# A helical minibinder against Pediococcus PAI 1

This site posed a problem of mixed chemistry. Leucines, prolines and alanines offered nonpolar surface to cover, but they lay among charged side chains and exposed loop backbone, which are costly to strip of water. The target was protease synthase and sporulation negative regulatory protein PAI 1 from Pediococcus, and the binder was a three-helix protein of 74 residues. All structures and binding outcomes here came from prediction, and none from measurement.

Target sequence: MTIEVQPIRERDLANLRRISIETFGATFGPYNAEADLQQHYQRAYNVDQLRQELLNPESQFFFAKIDDEIAGYLKTNVGDAQSEPMGAQVLEVERIYVRPSFQRRGVGTCLIKQAEQLAYAAHKTQIWLGVWENNKKAQHFYQMQGFKQVGDHRFQLGKSEQRDLILMKPVNNISEG

Starting binder: MSEAEKFLKYILDQRKEILKEFLKERGAEIKPEEIEEFEKLAEEIYEAFKKGEDIDEPRRKLRDFIQDIYRRYQ

A model of the two together, with the target as the first chain:
């Protein structure tokens, strides 16, 4: 089984929107009102917004694919593109999702490895992310990847206020040359 | 060239290709002076990277340049 990680292109915007909605809905749908989810999709996942994010060199998007099927995706940010003012020495994993039928097959680990390579290339010393406090499965995954909780914050999802845990891990040289 | 340098170059070239595709959809092409400016700004990022300096400042300059082009052709 080979997992291929590829940068997302302009022609991929419709697929990016679709997987963003699918995986976000699969993760948060059971815990949020449908109206709040739809409002989030309209703000965060409309095509013009995604294109602007894709063009921003402070952000990077990737698909993970297995046998030409999109299995998941990753968005990372540095600098001013970060969702919280975490400073110049860190890279944010803002979005990392694996489609339900592709979970537990190493896709998430490959996407974290991609984020580590980006952080190393950008001279960052740490990677950070937020994870919803009730997403215990994701929390365990990040702990296995070496993330530790360093704080929390609240955010709006439609009219609902939610709580994220803030996790960090150091950037190691995972490439041998 | 190190693996980190190869990856940085790849990311920068990806932005150029995305911008070209966006302009093509609008019946336009990236101008030669715009290609030259893009490559100049990308070189500033490479030079800062090689010196171990902060690359966020030159990266923001490239961001602003790309956004200016994007807005003009929307």
């Amino acid at each position: 089984m080979t997992i291929e990680v590829q940068p997302i292109r302009e022609r991929d915007l419709a697929n990016l929107r679709r997987i963003s909605i699918e995986t976000f809905g699969a993760t948060f749908g059971p815990y949020n009102a449908e109206a709040d989810l739809q409002q989030h999709y309209q703000r965060a996942y409309n095509v013009d917004q995604l294109r602007q994010e894709l063009l921003n060199p402070e952000s990077q998007f990737f698909f993970a694919k297995i046998d030409d099927e999109i299995a998941g995706y990753l968005k990372t940010n540095v600098g001013d593109a970060q969702s919280e003012p975490m400073g110049a020495q860190v890279l944010e994993v803002e979005r990392i999702y694996v489609r339900p039928s592709f979970q537990r097959r190493g896709v998430g680990t490959c996407l974290i490895k991609q984020a580590e390579q980006l952080a190393y290339a950008a001279h960052k010393t740490q990677i950070w992310l937020g994870v919803w406090e009730n997403n215990k499965k994701a929390q365990h995954f990040y702990q296995m990847q070496g993330f530790k909780q360093v704080g929390d914050h609240r955010f709006q999802l439609g009219k609902s206020e939610q709580r994220d845990l803030i996790l960090m891990k150091p950037v190691n040289n995972i490439s041998e040359g | 060239m190190s693996e980190a340098e190869k990856f940085l170059k790849y990311i920068l070239d990806q932005r150029k290709e995305i911008l070209k595709e966006f302009l093509k959809e609008r019946g336009a092409e990236i101008k030669p002076e715009e290609i030259e400016e893009f490559e100049k700004l990308a070189e500033e990022i490479y030079e800062a990277f090689k010196k171990g300096e902060d690359i966020d400042e030159p990266r923001r300059k490239l961001r602003d340049f790309i956004q200016d082009i994007y807005r003009r052709y929307q």

## The faces of helices 1 and 3

The first design combined F7V in binder helix 1 with L62F in helix 3. Phe7 had rested against the target's Phe62, Gln114 and Leu118, and Leu62 against its Pro57. The pair was predicted to weaken binding, leaving the starting design as the running best. The variant could not be placed reliably on the target. Valine may have been too short, or the new phenylalanine too bulky, but the effects could not be separated.

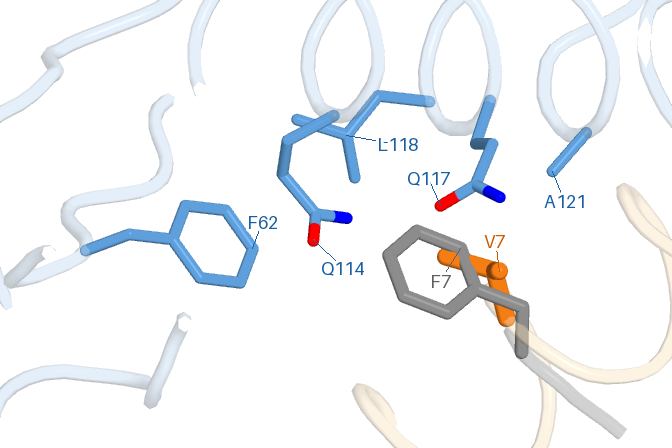
F7V, with the variant laid onto the earlier design's pose, showing the old side chain in gray, the new one in orange, and target Phe62, Gln114, Gln117, Leu118 and Ala121 in blue. The close-ups each come from a single predicted structure, whose polar contacts are dashed; the discussion ignores those that don't recur across predictions.

Q67M changed a helix 3 glutamine that had no consistent contact with the target. It was computed to be strongly favorable and was carried forward. Met67 lay against target Gln52 and Leu55, so its flexible, nonpolar side chain probably extended the interface by covering more of that leucine.

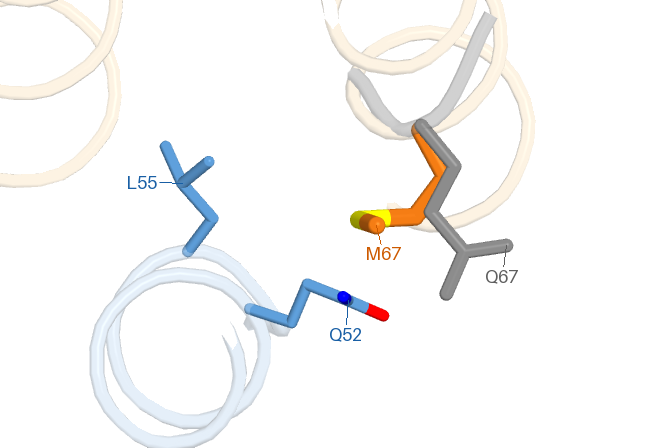
Q67M beside target Gln52 and Leu55.

In helix 1, Y10S removed a ring that had leaned on target Pro7. The substitution was predicted to strengthen binding and joined the running best. Ser10 made no lasting contact with the target, so the contacts did not explain the gain.

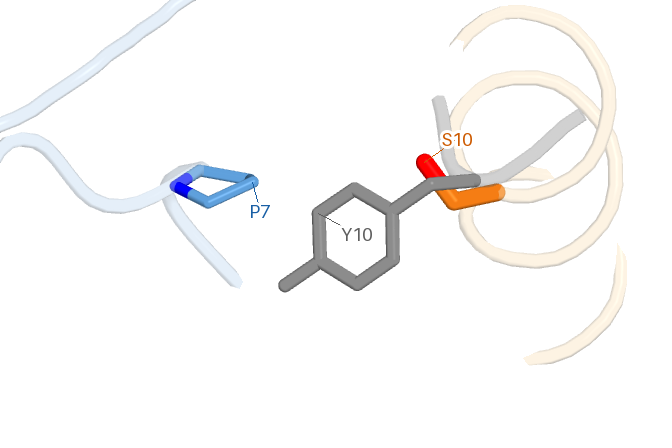
Y10S near target Pro7.

## The target loop around Pro57

The next design paired R15L with R59W. Binder Arg15, in helix 1, had hydrogen-bonded to target Gln60 and to the backbone of Leu54, Asn56 and Ser59, while lying along Leu55 and Pro57. Binder Arg59, in helix 3, had touched target Pro57 and Glu58, close to the like charge of Lys124. The combination was predicted to be severely deleterious and was dropped. No dependable binding geometry emerged. Leucine cannot supply arginine's side-chain hydrogen bonds, which was a plausible cause, although the large tryptophan could also have been responsible.

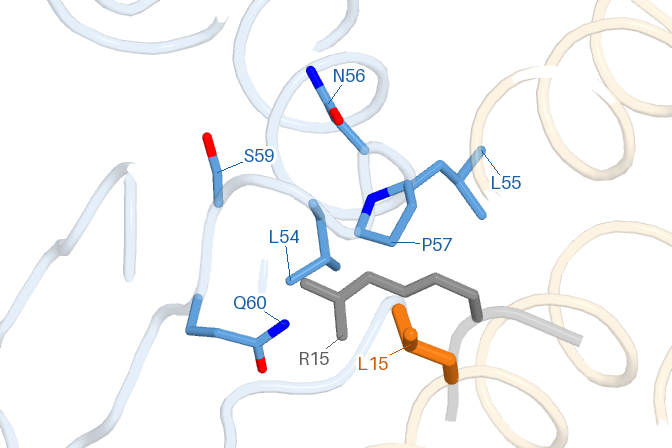
R15L with target Leu54, Leu55, Asn56, Pro57, Ser59 and Gln60.

R15H altered only that helix 1 arginine, with its bonds to the target backbone and Gln60. Histidine was computed to be favorable and was kept. It sat against target Pro57 and hydrogen-bonded to the Ser59 backbone. Elsewhere, binder Phe7 reached target Gln117, binder Leu19 met target Leu55, and binder Glu21 bonded to the backbone of target Glu10. Binder Arg59 also ceased to crowd the positive charge of target Lys124. The shorter side chain may have let the binder settle differently while retaining a polar link to the loop.

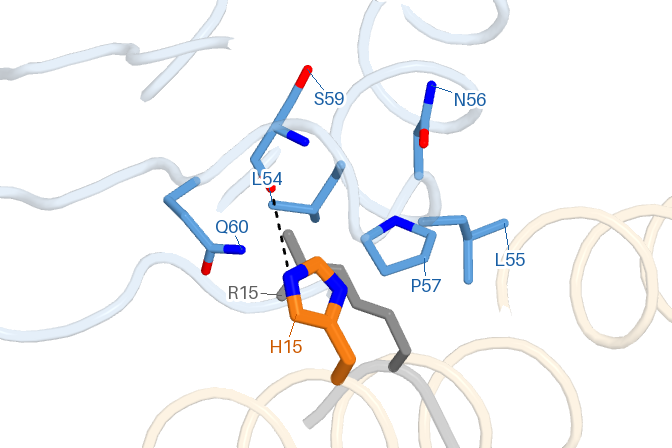
R15H among target Leu54, Leu55, Asn56, Pro57, Ser59 and Gln60.

H15K then replaced the ring beside target Pro57 and Ser59 with a long, flexible amine. This was predicted to be neutral, and His15 stayed. Lys15 recovered the contacts that arginine had made, and binder Ala4 gained target Ala121, while binder Glu21 lost its backbone bond. Lysine and histidine seemed to be comparable partners for this polar patch, though the local contacts did not explain why arginine had fared less well.

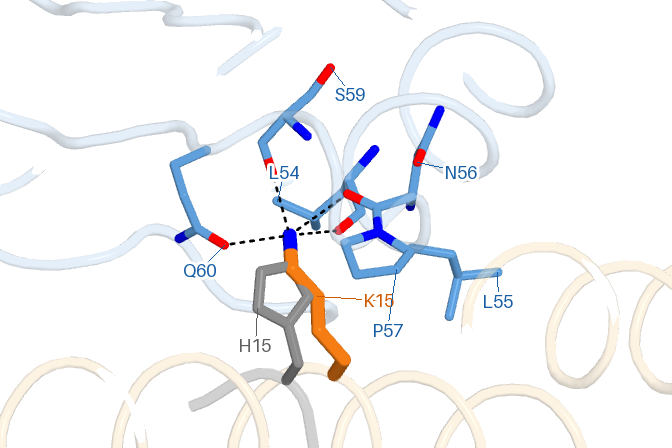
H15K facing target Leu54, Leu55, Asn56, Pro57, Ser59 and Gln60.

H15V came together with E53S, changing both the histidine bonded to target Ser59 and a binder loop glutamate that only grazed target His123. Binding was predicted to weaken, so neither was retained. Val15 touched target Leu55 without a hydrogen bond, and Ser53 remained peripheral. Binder Ile18 gained target Glu10, but helix 1 lost its contacts with target Tyr120 and Gln117 and its bond to the Glu10 backbone. Valine was the likelier cause, since it offered the loop no polar partner, but it was not tested alone.

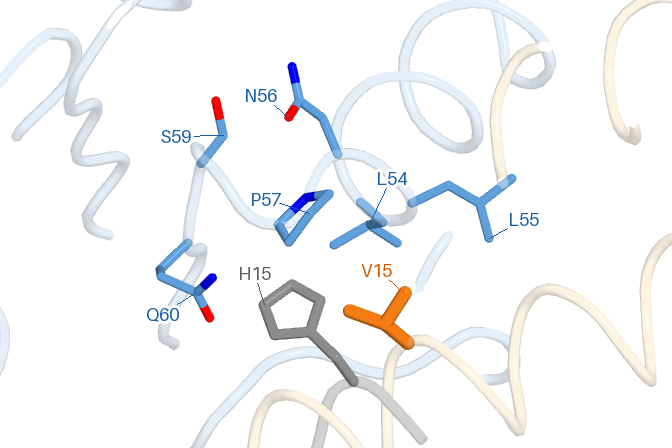
H15V alongside target Leu54, Leu55, Asn56, Pro57, Ser59 and Gln60.

## Helix 1 near target Ile8 and Leu54

Farther along helix 1, I18Y was combined with E25S. Ile18 had contacted target Leu54 and Leu55, and Glu25 had lain against target Glu10. Predicted to be beneficial, the pair entered the running best. Tyr18 spanned target Ile8 and Leu54 and hydrogen-bonded to the Ile8 backbone, whereas Ser25 only brushed target Glu10 and Arg51. Binder His15 gained a bond to the backbone of target Leu55, and binder Leu19 lost touch with that residue. The gain could have come from the ring's greater reach, from separating acidic groups, or from both.

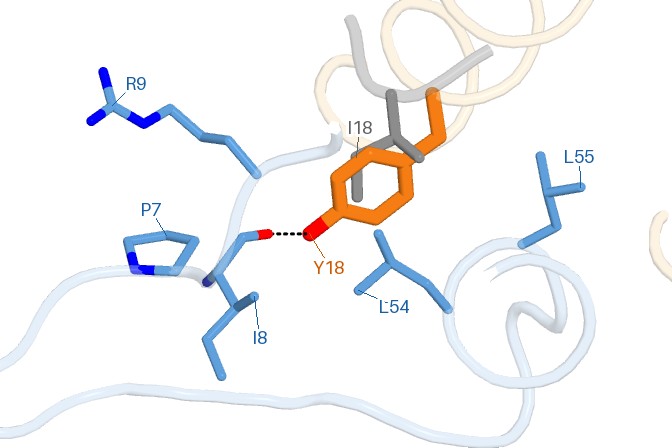
I18Y with target Pro7, Ile8, Arg9, Leu54 and Leu55.

F7L and Y18F followed. Binder Phe7 had been covering target Gln117, Leu118 and Ala121, while binder Tyr18 touched target Leu54 and bonded to Ile8. Together they were computed to make little difference, and the running best stood. Leu7 kept the same partners. Phe18 lost the hydrogen bond but lay against target Arg9, Glu10, Leu54 and Leu55, and binder Ile11, His15 and Leu19 picked up contacts. The ring at position 18 may therefore have mattered more than its hydroxyl, although compensating changes could have hidden a cost.

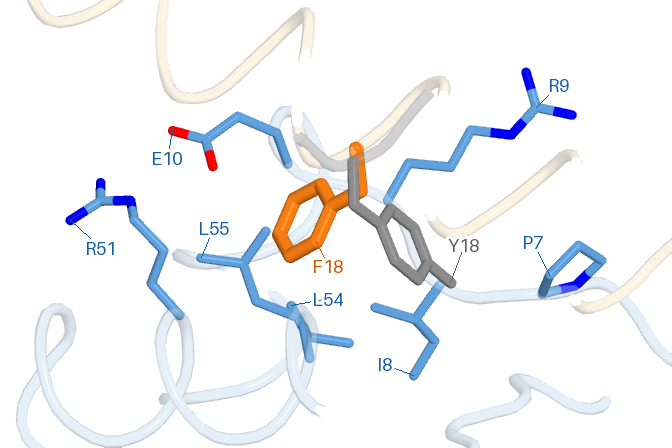
Y18F amid target Pro7, Ile8, Arg9, Glu10, Arg51, Leu54 and Leu55.

## The helix end near target His123

In binder helix 2, F49Q replaced a ring that touched target Ala121 and His123, at a position whose backbone also hydrogen-bonded to His123. The substitution was predicted to strengthen binding and was adopted. Gln49 preserved that bond and added another to the backbone of target Ala121. Carbonyls at the end of a helix often lack partners, so an amide donor plausibly suited this spot better than a phenyl ring. Meanwhile, target Ala121 exchanged its contact with binder Phe7 for one with binder Ala4, and binder Ile11 gained target Gln60 and Phe62.

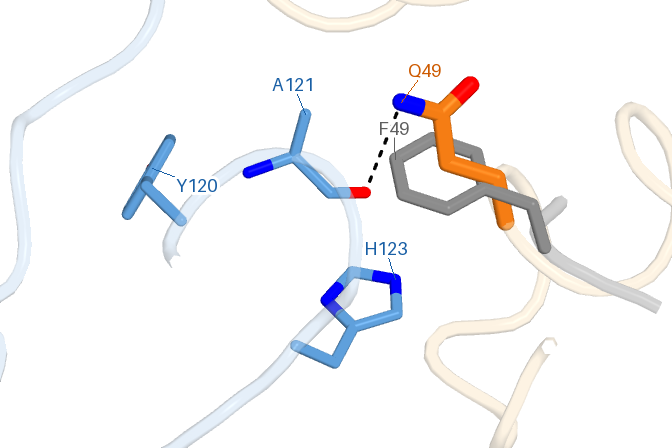
F49Q beside target Tyr120, Ala121 and His123.

G52Y added a large side chain at a binder loop position that had scarcely reached target His123. It was predicted to be neutral, and glycine remained. Tyr52 did rest against the histidine, but the salt bridge from binder Asp54 to target Lys124 disappeared, perhaps cancelling the benefit.

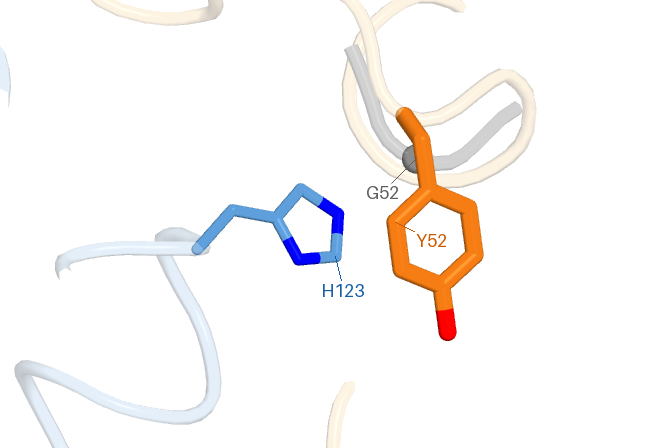
G52Y next to target His123.

## The center and flanks of the helical face

I66L changed only the branching of a helix 3 side chain that sat on target Leu55 and Pro57. The substitution was computed to be unfavorable and was set aside. Leu66 kept target Pro57 but lost Leu55, and binder His15 lost its bonds to the backbone of target Leu54, Leu55 and Ser59. Isoleucine's shape apparently helped to hold the binder where those bonds could form, coupling the fit of one helix to the polar contacts of another.

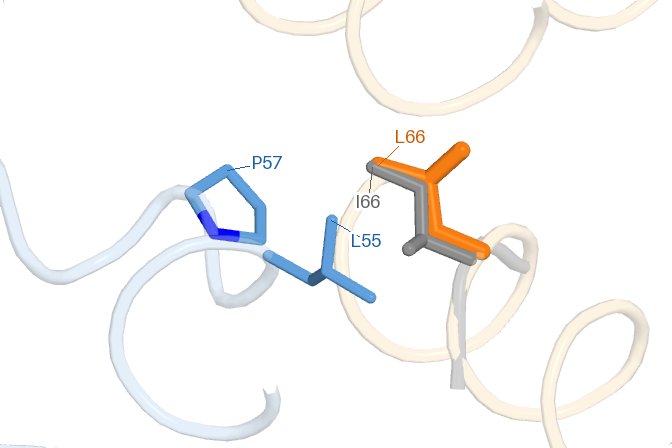
I66L with target Leu55 and Pro57.

Near the binder's amino terminus, S2T altered a serine in marginal contact with target Glu176. Predicted binding was essentially unchanged, so Ser2 stayed. Thr2 found no steady partner, and its extra methyl group probably lay too far out to matter.

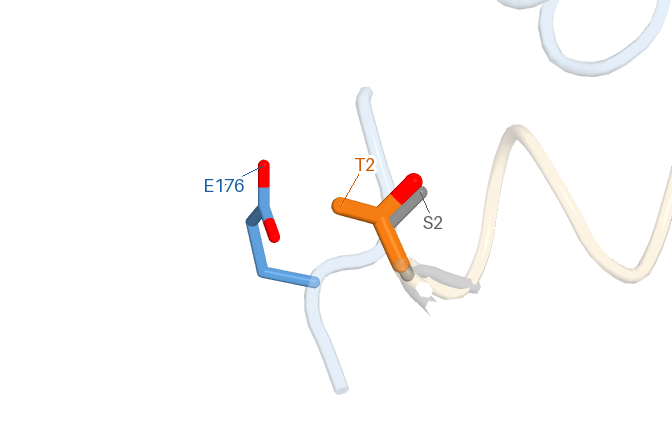
S2T and target Glu176.

F7M replaced the helix 1 ring, which by then lay against target Gln114, Gln117 and Leu118. Methionine was predicted to be neutral and was not carried forward. It retained target Gln117 and Leu118, while binder Ile11 lost target Phe62 and binder Arg59 gained a bond to the backbone of target Pro57. Taken with the leucine and valine designs, this suggested that position 7 needed nonpolar reach more than aromaticity.

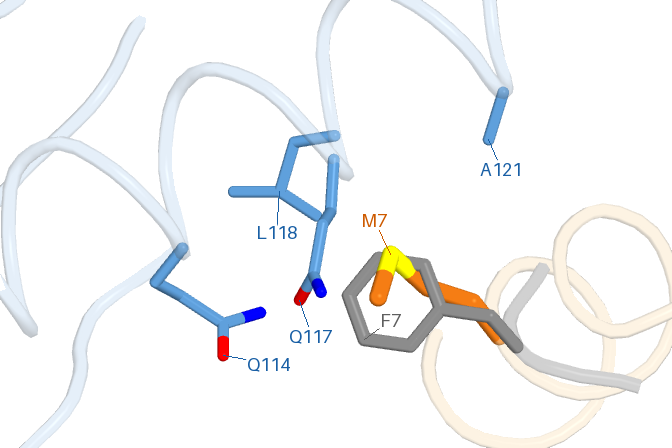
F7M with target Gln114, Gln117, Leu118 and Ala121.

Another design joined Y18I in helix 1 with Y70Q in helix 3. Tyr18 had contacted target Ile8, Arg9 and Leu54 and bonded to the Ile8 backbone, and Tyr70 had covered target Gln52 and Leu55. The pair was predicted to be deleterious and was discarded. Ile18 reached only target Leu54 and Leu55, Gln70 kept only Leu55, and binder His15 lost its bond to the backbone of target Leu55. Reduced coverage was a likely reason, though neither substitution could be blamed alone.

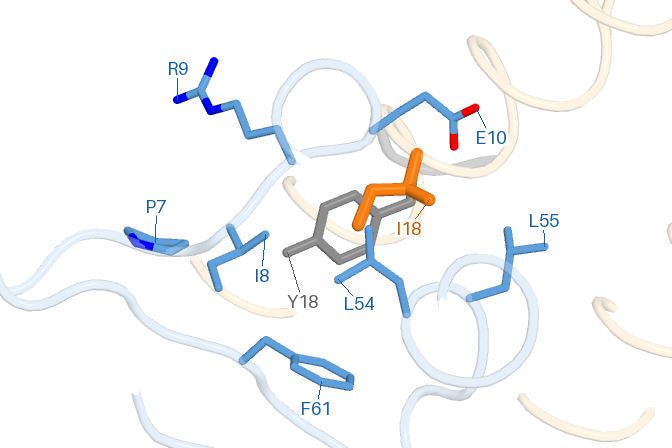
Y18I among target Pro7, Ile8, Arg9, Glu10, Leu54, Leu55 and Phe61.

## The whole interface

The best design overall carried Y10S, R15H, I18Y, E25S, F49Q and Q67M, and was computed to be far more favorable than the starting design.

Final binder: MSEAEKFLKSILDQHKEYLKEFLKSRGAEIKPEEIEEFEKLAEEIYEAQKKGEDIDEPRRKLRDFIMDIYRRYQ

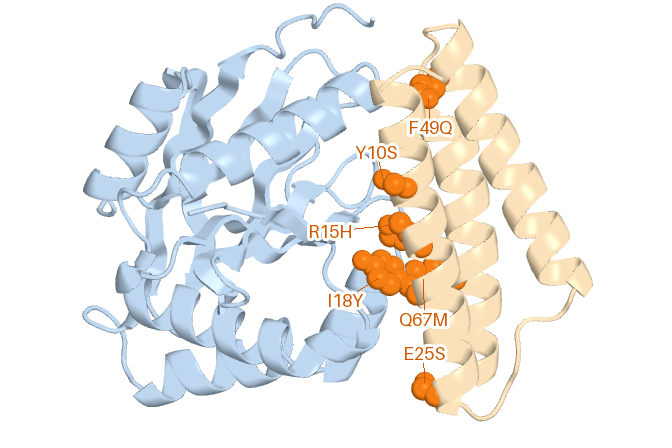
The final complex, with the target in pale blue, the binder in pale orange, and the side chains that differ from the start as orange spheres.

The predictions favored close nonpolar coverage of target Leu55 and Pro57, with methionine at binder position 67 and isoleucine at 66, supported by binder Phe22, Leu62 and Tyr70. Exposed target backbone was best met by hydrogen-bond donors: histidine or lysine at binder position 15, and glutamine at 49. Helix 1 appeared to want a sizeable nonpolar side chain at position 7 and an aromatic ring at 18, although the evidence for the ring came only from paired substitutions. Modelled salt bridges linked binder Asp54 and Asp56 to target Lys124, and binder Arg63 to target Glu58 and Asp80, but these positions were never varied.

The predictions argued against leucine at binder position 66 and, less certainly because other substitutions accompanied them, against an aliphatic residue at 15 or valine at 7. Extra bulk at peripheral positions 2 and 52 brought no predicted gain, and at positions 10 and 49 smaller polar side chains were favored over the original rings.